Designing a minibinder against SarZ

How can a small protein grip a surface where long, flexible arginines stand beside small polar residues, glycine and proline? That is the problem posed by this site on the HTH-type transcriptional regulator SarZ from Lactobacillaceae. All structures and binding effects here are computed estimates, presumably reasonable but never measured.

Target sequence: MAADVKPRLIDDQLCVAVYNANKLFNHFYIETLKPYGLTFPQYIALCVLWEQDKLTVNEIGERVSLDSGTLTPLLRRLETNGWVKRTRSKVDERQVVVKLTAKAKSKRDEIYQHVTDCQDLLNYDDDTYVNSRSAMFDLSDRLKAVEGEDLSAK

Starting binder: HISPEARAEARELLRLVERVIEVRQEYRRSGAKDSEYDRELSRIGERIYDAAERFAKAMGEDVDDFYLRYAGGNYEDQREYLRRLLAQ

The two are predicted to dock like this:
Amino acid sequence: MAADVKPRLIDDQLCVAVYNANKLFNHFYIETLKPYGLTFPQYIALCVLWEQDKLTVNEIGERVSLDSGTLTPLLRRLETNGWVKRTRSKVDERQVVVKLTAKAKSKRDEIYQHVTDCQDLLNYDDDTYVNSRSAMFDLSDRLKAVEGEDLSAK
Amino acid sequence: HISPEARAEARELLRLVERVIEVRQEYRRSGAKDSEYDRELSRIGERIYDAAERFAKAMGEDVDDFYLRYAGGNYEDQREYLRRLLAQ
Repeated sequence: MAADVKPRLIDDQLCVAVYNANKLFNHFYIETLKPYGLTFPQYIALCVLWEQDKLTVNEIGERVSLDSGTLTPLLRRLETNGWVKRTRSKVDERQVVVKLTAKAKSKRDEIYQHVTDCQDLLNYDDDTYVNSRSAMFDLSDRLKAVEGEDLSAK
Repeated sequence: HISPEARAEARELLRLVERVIEVRQEYRRSGAKDSEYDRELSRIGERIYDAAERFAKAMGEDVDDFYLRYAGGNYEDQREYLRRLLAQ
């Protein structure tokens, strides 16, 4: 039964597709956001705040699936560059509240339009977009379901 | 190939990156409910920001360019990079 283990050819493997798509995704957003000096996670954090301002660091983290160890330096950089202000919460001084500056509020529509214009170059129709997003959610759910497994023991 | 100053900053940054990975694992094992772990992660993140800025300067890099390339939150890749750098 040696033939029972028949790996897909490399070009047919899901893992290679995900690996390559991630590299291209990262490059695309680096170039798209370069005029604003933003990384993709910084842009996503601003999007969260543009939807609902004055969130704690933890509340932002829940929305973007990042912990405070990753978010703190990211938000310090946003503050240094004038996008947000971080202040201690008056309710719980151990928490930090993040709010948009006037610069960030004034730039919202410009940045959204620019990002949309770049995304339109990908030329998705609605069905392809939805199917692609669903496929990514499905992969994410499958990977989450095995996080408790001891993969090195297999 | 790196200056003694850059090597010293790389050692400090590596120590902090290893610490944040360790605390993150402890936080996840606790069910991500203990706000004390989250506050500790934030404190380490502040120190990582300061150390990364010093390291970038010691390497002669622009701080903005450094953050565009390295400050993506993937500390495991940063740990491996720093370990290889310091092993030279």

Each round changes the incumbent, the best binder so far, beginning with this one.

1. Q: In binder helix 2, Glu46 touches target Thr72 and forms salt bridges with Arg76 and Arg86, while binder Asp50 also pairs with Arg76. Give me a call on p.Glu46Val with p.Asp50Gln: keep, cut, or indifferent? A: Cut; predicted binding worsens greatly. No reliable docked arrangement emerges, probably because target Arg76 loses both acidic partners.

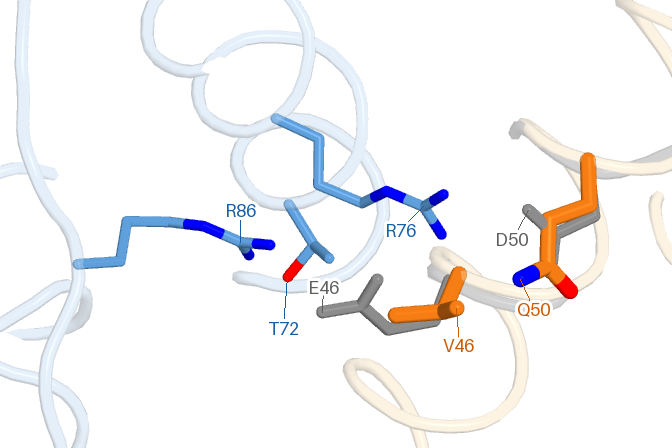
Changes p.Glu46Val and p.Asp50Gln overlaid on the earlier pose, with old side chains gray, new ones orange, and target Thr72, Arg76 and Arg86 blue. Throughout, dashed lines are the polar contacts of just the one model drawn; the discussion ignores those that don't recur across predictions.

2. Q: Tyr75, in binder helix 4, rests against target Gly69 and hydrogen-bonds to its backbone. What's the binding outcome of p.Tyr75Leu? A: A predicted reduction, so tyrosine stays. The binder's placement becomes uncertain, plausibly because leucine offers neither a flat ring nor a hydroxyl.

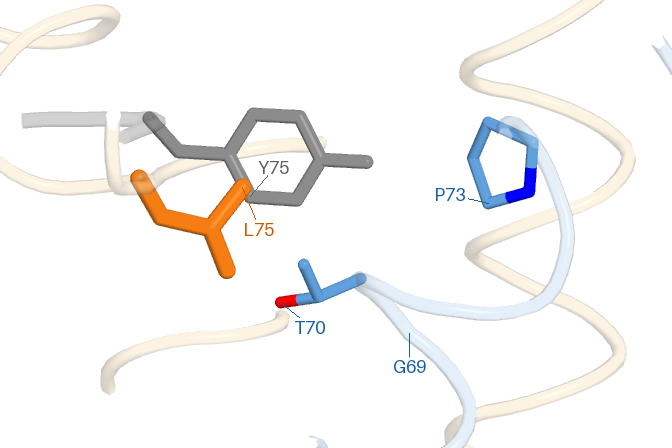
Change p.Tyr75Leu beside target Gly69, Thr70 and Pro73.

3. Q: Binder Tyr67, in helix 3, leans on target Arg77, while binder loop residue Ala71 has no steady partner. Does combining p.Tyr67Asp and p.Ala71Pro gain or lose affinity against the incumbent? A: It gains predicted affinity, and both changes carry forward. Binder Asp67 forms a salt bridge with target Arg77, Pro71 meets target Thr39, and binder Asp64 switches from target Arg77 to Asn81. Charge pairing, loop packing or both could be responsible.

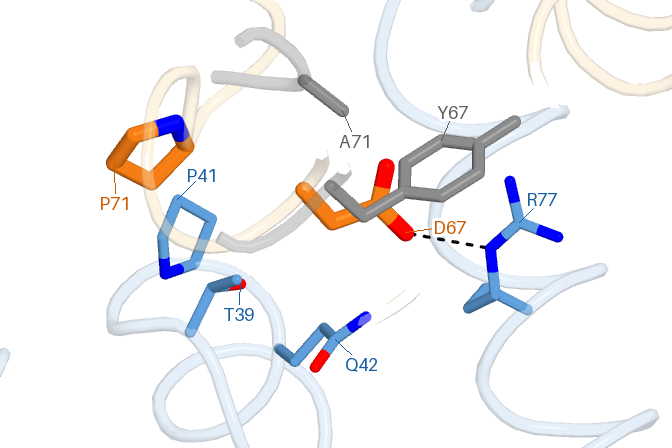
Changes p.Tyr67Asp and p.Ala71Pro with target Thr39, Pro41, Gln42 and Arg77.

4. Q: Binder Leu41, in helix 2, covers target Asp67 and Ser68, and binder Pro71 touches target Thr39. Keep, cut, or indifferent on p.Leu41Ile with p.Pro71Gln? A: Cut; modelled binding worsens. Ile41 shifts to target Ser68 and Gly69, and Gln71 only grazes Thr39. Altered packing or a looser loop may explain the loss.

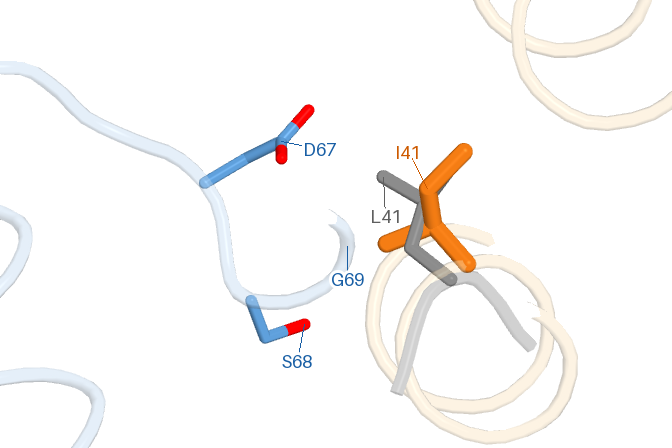
Change p.Leu41Ile near target Asp67, Ser68 and Gly69.

5. Q: Binder Val20, in helix 1, skims target Gly69, and binder Asp67 pairs with target Arg77. What's the binding outcome of p.Val20Asn with p.Asp67Ile? A: A large predicted reduction. Asn20 remains peripheral, while Ile67 touches Arg77 without balancing its charge. Binder Glu53 also loses its bridge to Arg77, although Asp64 regains one. Weaker charge pairing is a likely contributor.

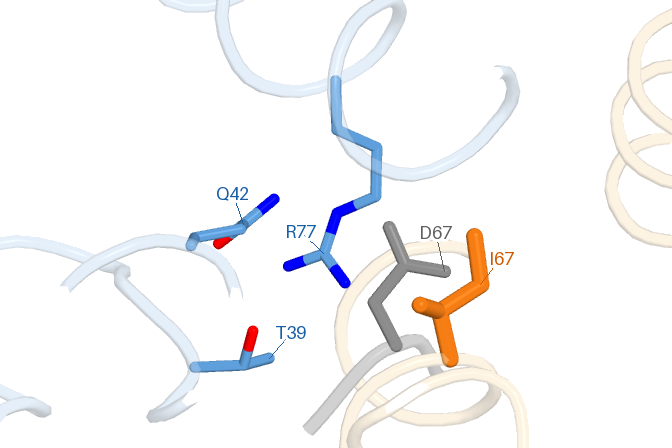
Change p.Asp67Ile with target Thr39, Gln42 and Arg77.

6. Q: In binder helix 2, Ser42 hydrogen-bonds to target Thr72, and Glu46 pairs with target Arg76 and Arg86. Explain whether p.Ser42Asn with p.Glu46Arg gains or loses affinity. A: It loses much of its predicted affinity and has no dependable placement. An arginine facing two arginines probably meets repulsion, and asparagine may disturb the serine's hydrogen bond.

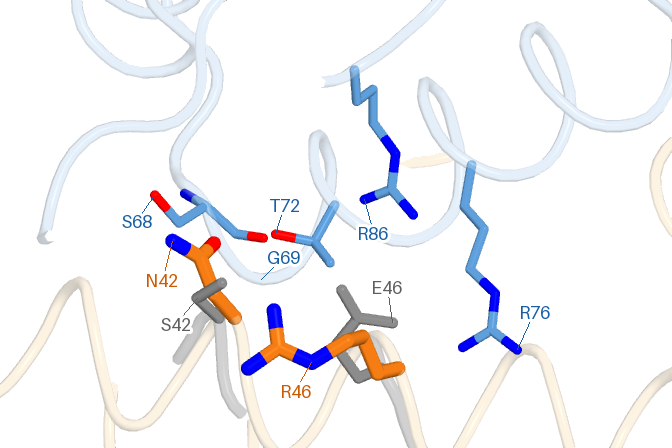
Changes p.Glu46Arg and p.Ser42Asn overlaid on the earlier pose, near target Thr72, Arg76 and Arg86.

7. Q: Binder Asp64, in helix 3, hydrogen-bonds to target Asn81. Your call on p.Asp64Glu: keep, cut, or indifferent? A: Indifferent; predicted binding is about flat, and aspartate stays. The longer glutamate only brushes Asn81, suggesting that this hydrogen bond contributes little.

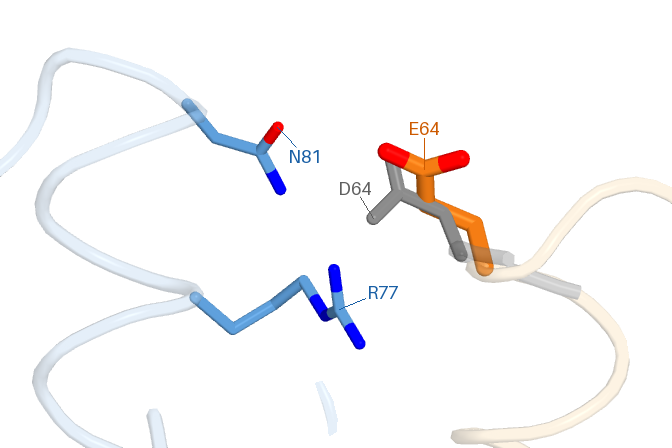
Change p.Asp64Glu beside target Arg77 and Asn81.

8. Q: Binder Glu46 touches target Thr72, pairs with Arg76 and Arg86, and shares a backbone hydrogen bond with Arg76. What's the binding outcome of p.Glu46Asp? A: A predicted improvement, giving a new incumbent. Asp46 retains everything except the Arg86 bridge. Binder Pro71 also reaches target Pro41, and binder Asp64 returns from target Asn81 to Arg77. The shorter acid may let the binder seat better.

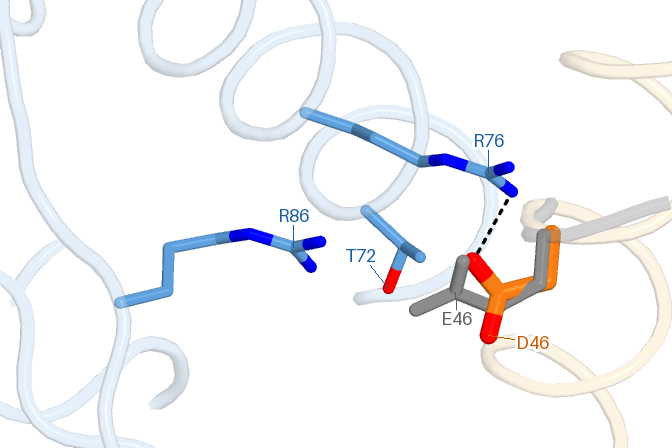
Change p.Glu46Asp with target Thr72, Arg76 and Arg86.

9. Q: Binder Tyr49, in helix 2, lies against target Pro73, Arg76 and Arg77, hydrogen-bonding to Arg77 and Thr80. Binder Asp67 pairs with Arg77. Does p.Tyr49Phe with p.Asp67Glu gain or lose affinity? A: It gains computed affinity, and both changes join the incumbent. Phe49 preserves the packing without the hydrogen bonds, Glu67 preserves the salt bridge, and binder Asp64 moves back to target Asn81. The hydroxyl seems dispensable, but the contacts do not reveal which change helps.

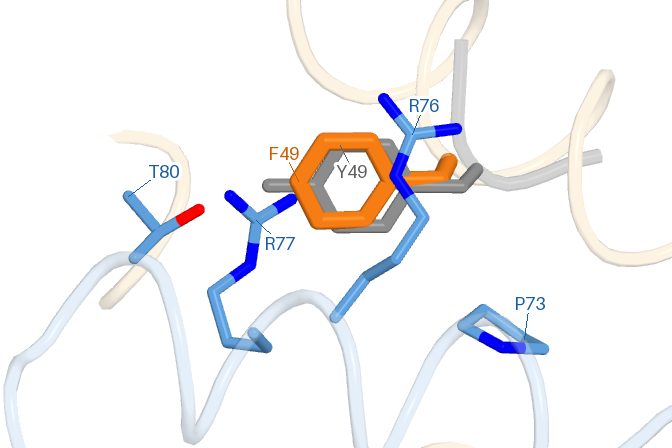
Change p.Tyr49Phe among target Pro73, Arg76, Arg77 and Thr80.

10. Q: Binder Val63, in helix 3, touches target Arg77, and binder loop residue Gly72 grazes target Pro41 and Thr70. Give me a call on p.Val63Tyr with p.Gly72His. A: Cut; predicted binding worsens. Tyr63 still meets Arg77 and His72 reaches target Pro73, but binder Glu53 loses its packing against Arg77. Despite new polar contacts elsewhere, added bulk or lost glycine flexibility may be costly.

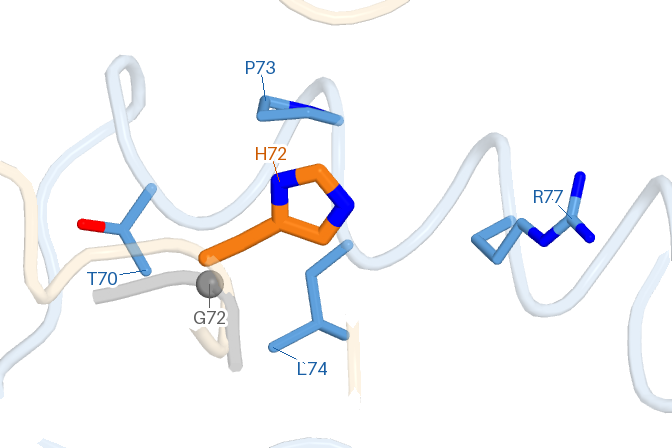
Change p.Gly72His near target Thr70, Pro73, Leu74 and Arg77.

11. Q: Binder Tyr27, in helix 1, makes no consistent target contact. What's the binding outcome of p.Tyr27Arg? A: No meaningful predicted shift, so the incumbent stands. Arg27 forms a salt bridge with target Asp67, but the cost of shedding water may offset the attraction.

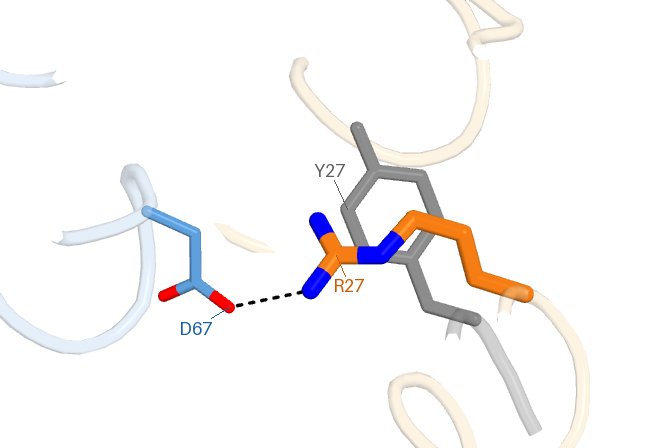
Change p.Tyr27Arg beside target Asp67.

12. Q: Binder Gly45, in helix 2, lightly touches target Gly69, Thr72 and Pro73, while binder Glu67 pairs with target Arg77. Explain whether p.Gly45Ile with p.Glu67His gains or loses affinity. A: Predicted affinity falls sharply, and no convincing complex appears. Isoleucine probably crowds a close approach between helices, while histidine removes a negative charge.

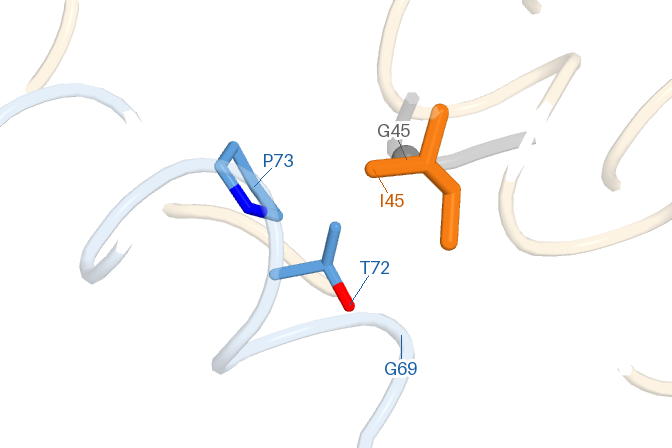
Change p.Gly45Ile with target Gly69, Thr72 and Pro73.

13. Q: Binder Phe49 nestles against target Pro73, Arg76 and Arg77, and binder Asp64 hydrogen-bonds to target Asn81. Keep, cut, or indifferent on p.Phe49Trp with p.Asp64Tyr? A: Cut; computed binding is far worse, with no trustworthy placement. Either larger side chain could obstruct the fit.

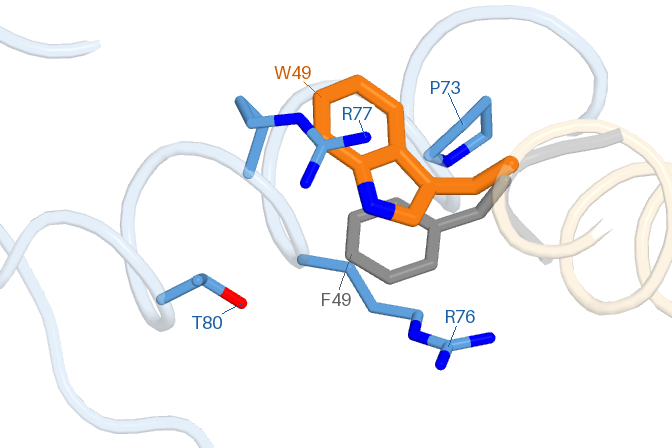
Change p.Phe49Trp overlaid on the earlier pose, with target Pro73, Arg76, Arg77 and Thr80.

14. Q: Binder Glu67 pairs with target Arg77, and binder Tyr75 hydrogen-bonds to target Gly69. What's the binding outcome of p.Glu67Thr with p.Tyr75Leu? A: A large predicted reduction, leaving the docking unresolved. Leucine alone is unfavorable in round 2, and removing the acid probably compounds the loss.

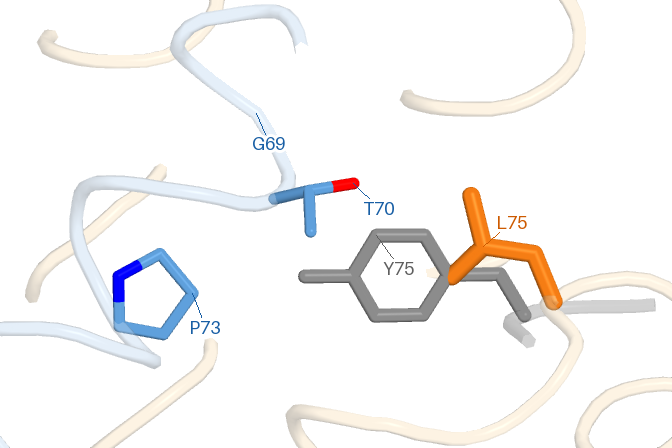
Change p.Tyr75Leu overlaid on the earlier pose, with target Gly69, Thr70 and Pro73.

15. Q: Binder Arg28, in helix 1, pairs with target Glu147, as binder Glu67 does with target Arg77. Does p.Arg28Lys with p.Glu67Trp gain or lose affinity? A: It loses predicted affinity. Lys28 finds no steady partner, and Trp67 lies against target Pro73 and Arg77. That packing apparently cannot replace the lost salt bridges, even with binder Asp64 returning to Arg77.

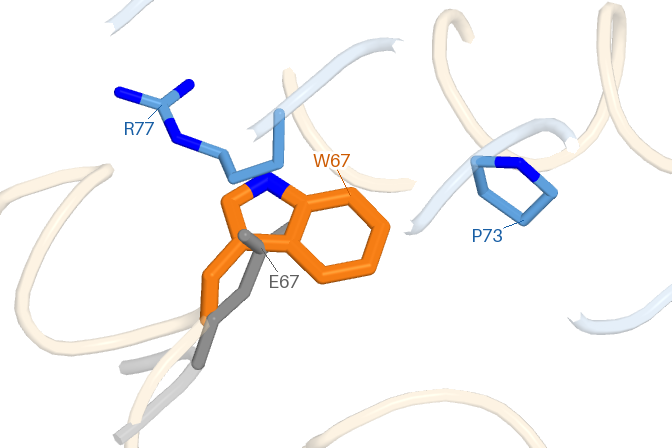
Change p.Glu67Trp beside target Pro73 and Arg77.

16. Q: Binder Arg28 pairs with target Glu147, and binder Phe49 contacts target Pro73, Arg76 and Arg77. Your call on p.Arg28Lys with p.Phe49Trp? A: Cut; predicted binding worsens greatly. Lys28 scarcely reaches Glu147, and although Trp49 keeps the same neighbors, binder Glu53 stops packing against Arg77. Together with round 13, this suggests tryptophan is oversized here, though neither round isolates it.

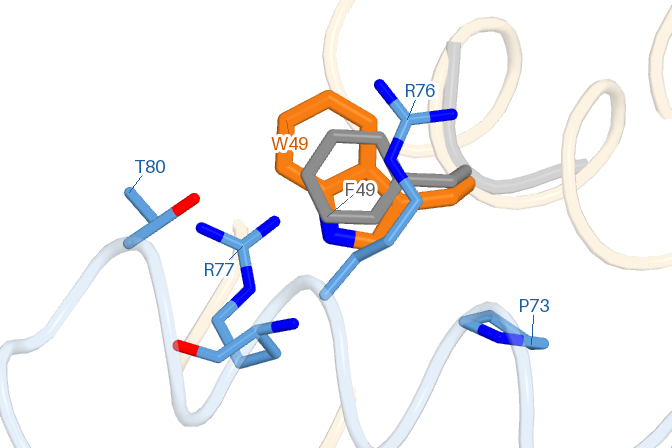
Change p.Phe49Trp among target Pro73, Arg76, Arg77 and Thr80.

The best design is the incumbent from round 9, predicted to bind far better than the start. It carries p.Glu46Asp, p.Tyr49Phe, p.Tyr67Glu and p.Ala71Pro.

Final binder: HISPEARAEARELLRLVERVIEVRQEYRRSGAKDSEYDRELSRIGDRIFDAAERFAKAMGEDVDDFELRYPGGNYEDQREYLRRLLAQ

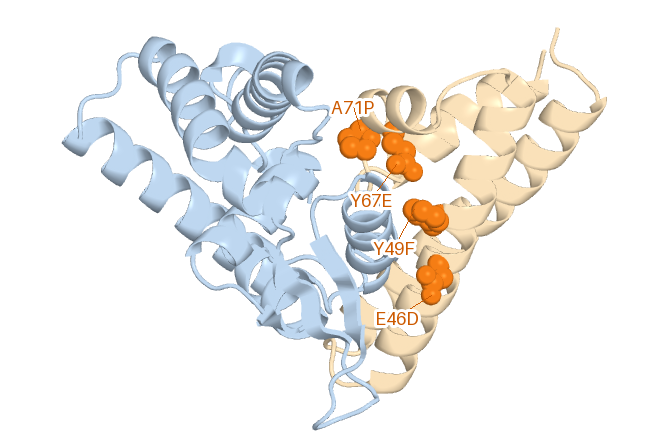
The final complex, with the target pale blue, the binder pale orange, and side chains differing from the start as orange spheres.

The predictions favor a binder that surrounds target Arg76 and Arg77 with acids: Asp46 and Asp50 for the former, Glu53 and Glu67 for the latter. At binder position 46, aspartate outperforms glutamate. The favored packing places binder Phe49 against target Pro73 and both arginines, binder Tyr75 against target Gly69, and binder Pro71 against target Thr39, with binder Gly45 apparently leaving room for a close fit. Binder positions 27 and 64 tolerate arginine and glutamate, respectively, without clear benefit.

The predictions disfavor removing or reversing the central negative charges, replacing binder Tyr75 with leucine, and adding bulk at binder positions 45, 49, 63 or 72. Apart from the Tyr75 result, these cautions rest on paired changes, so each position's share remains uncertain.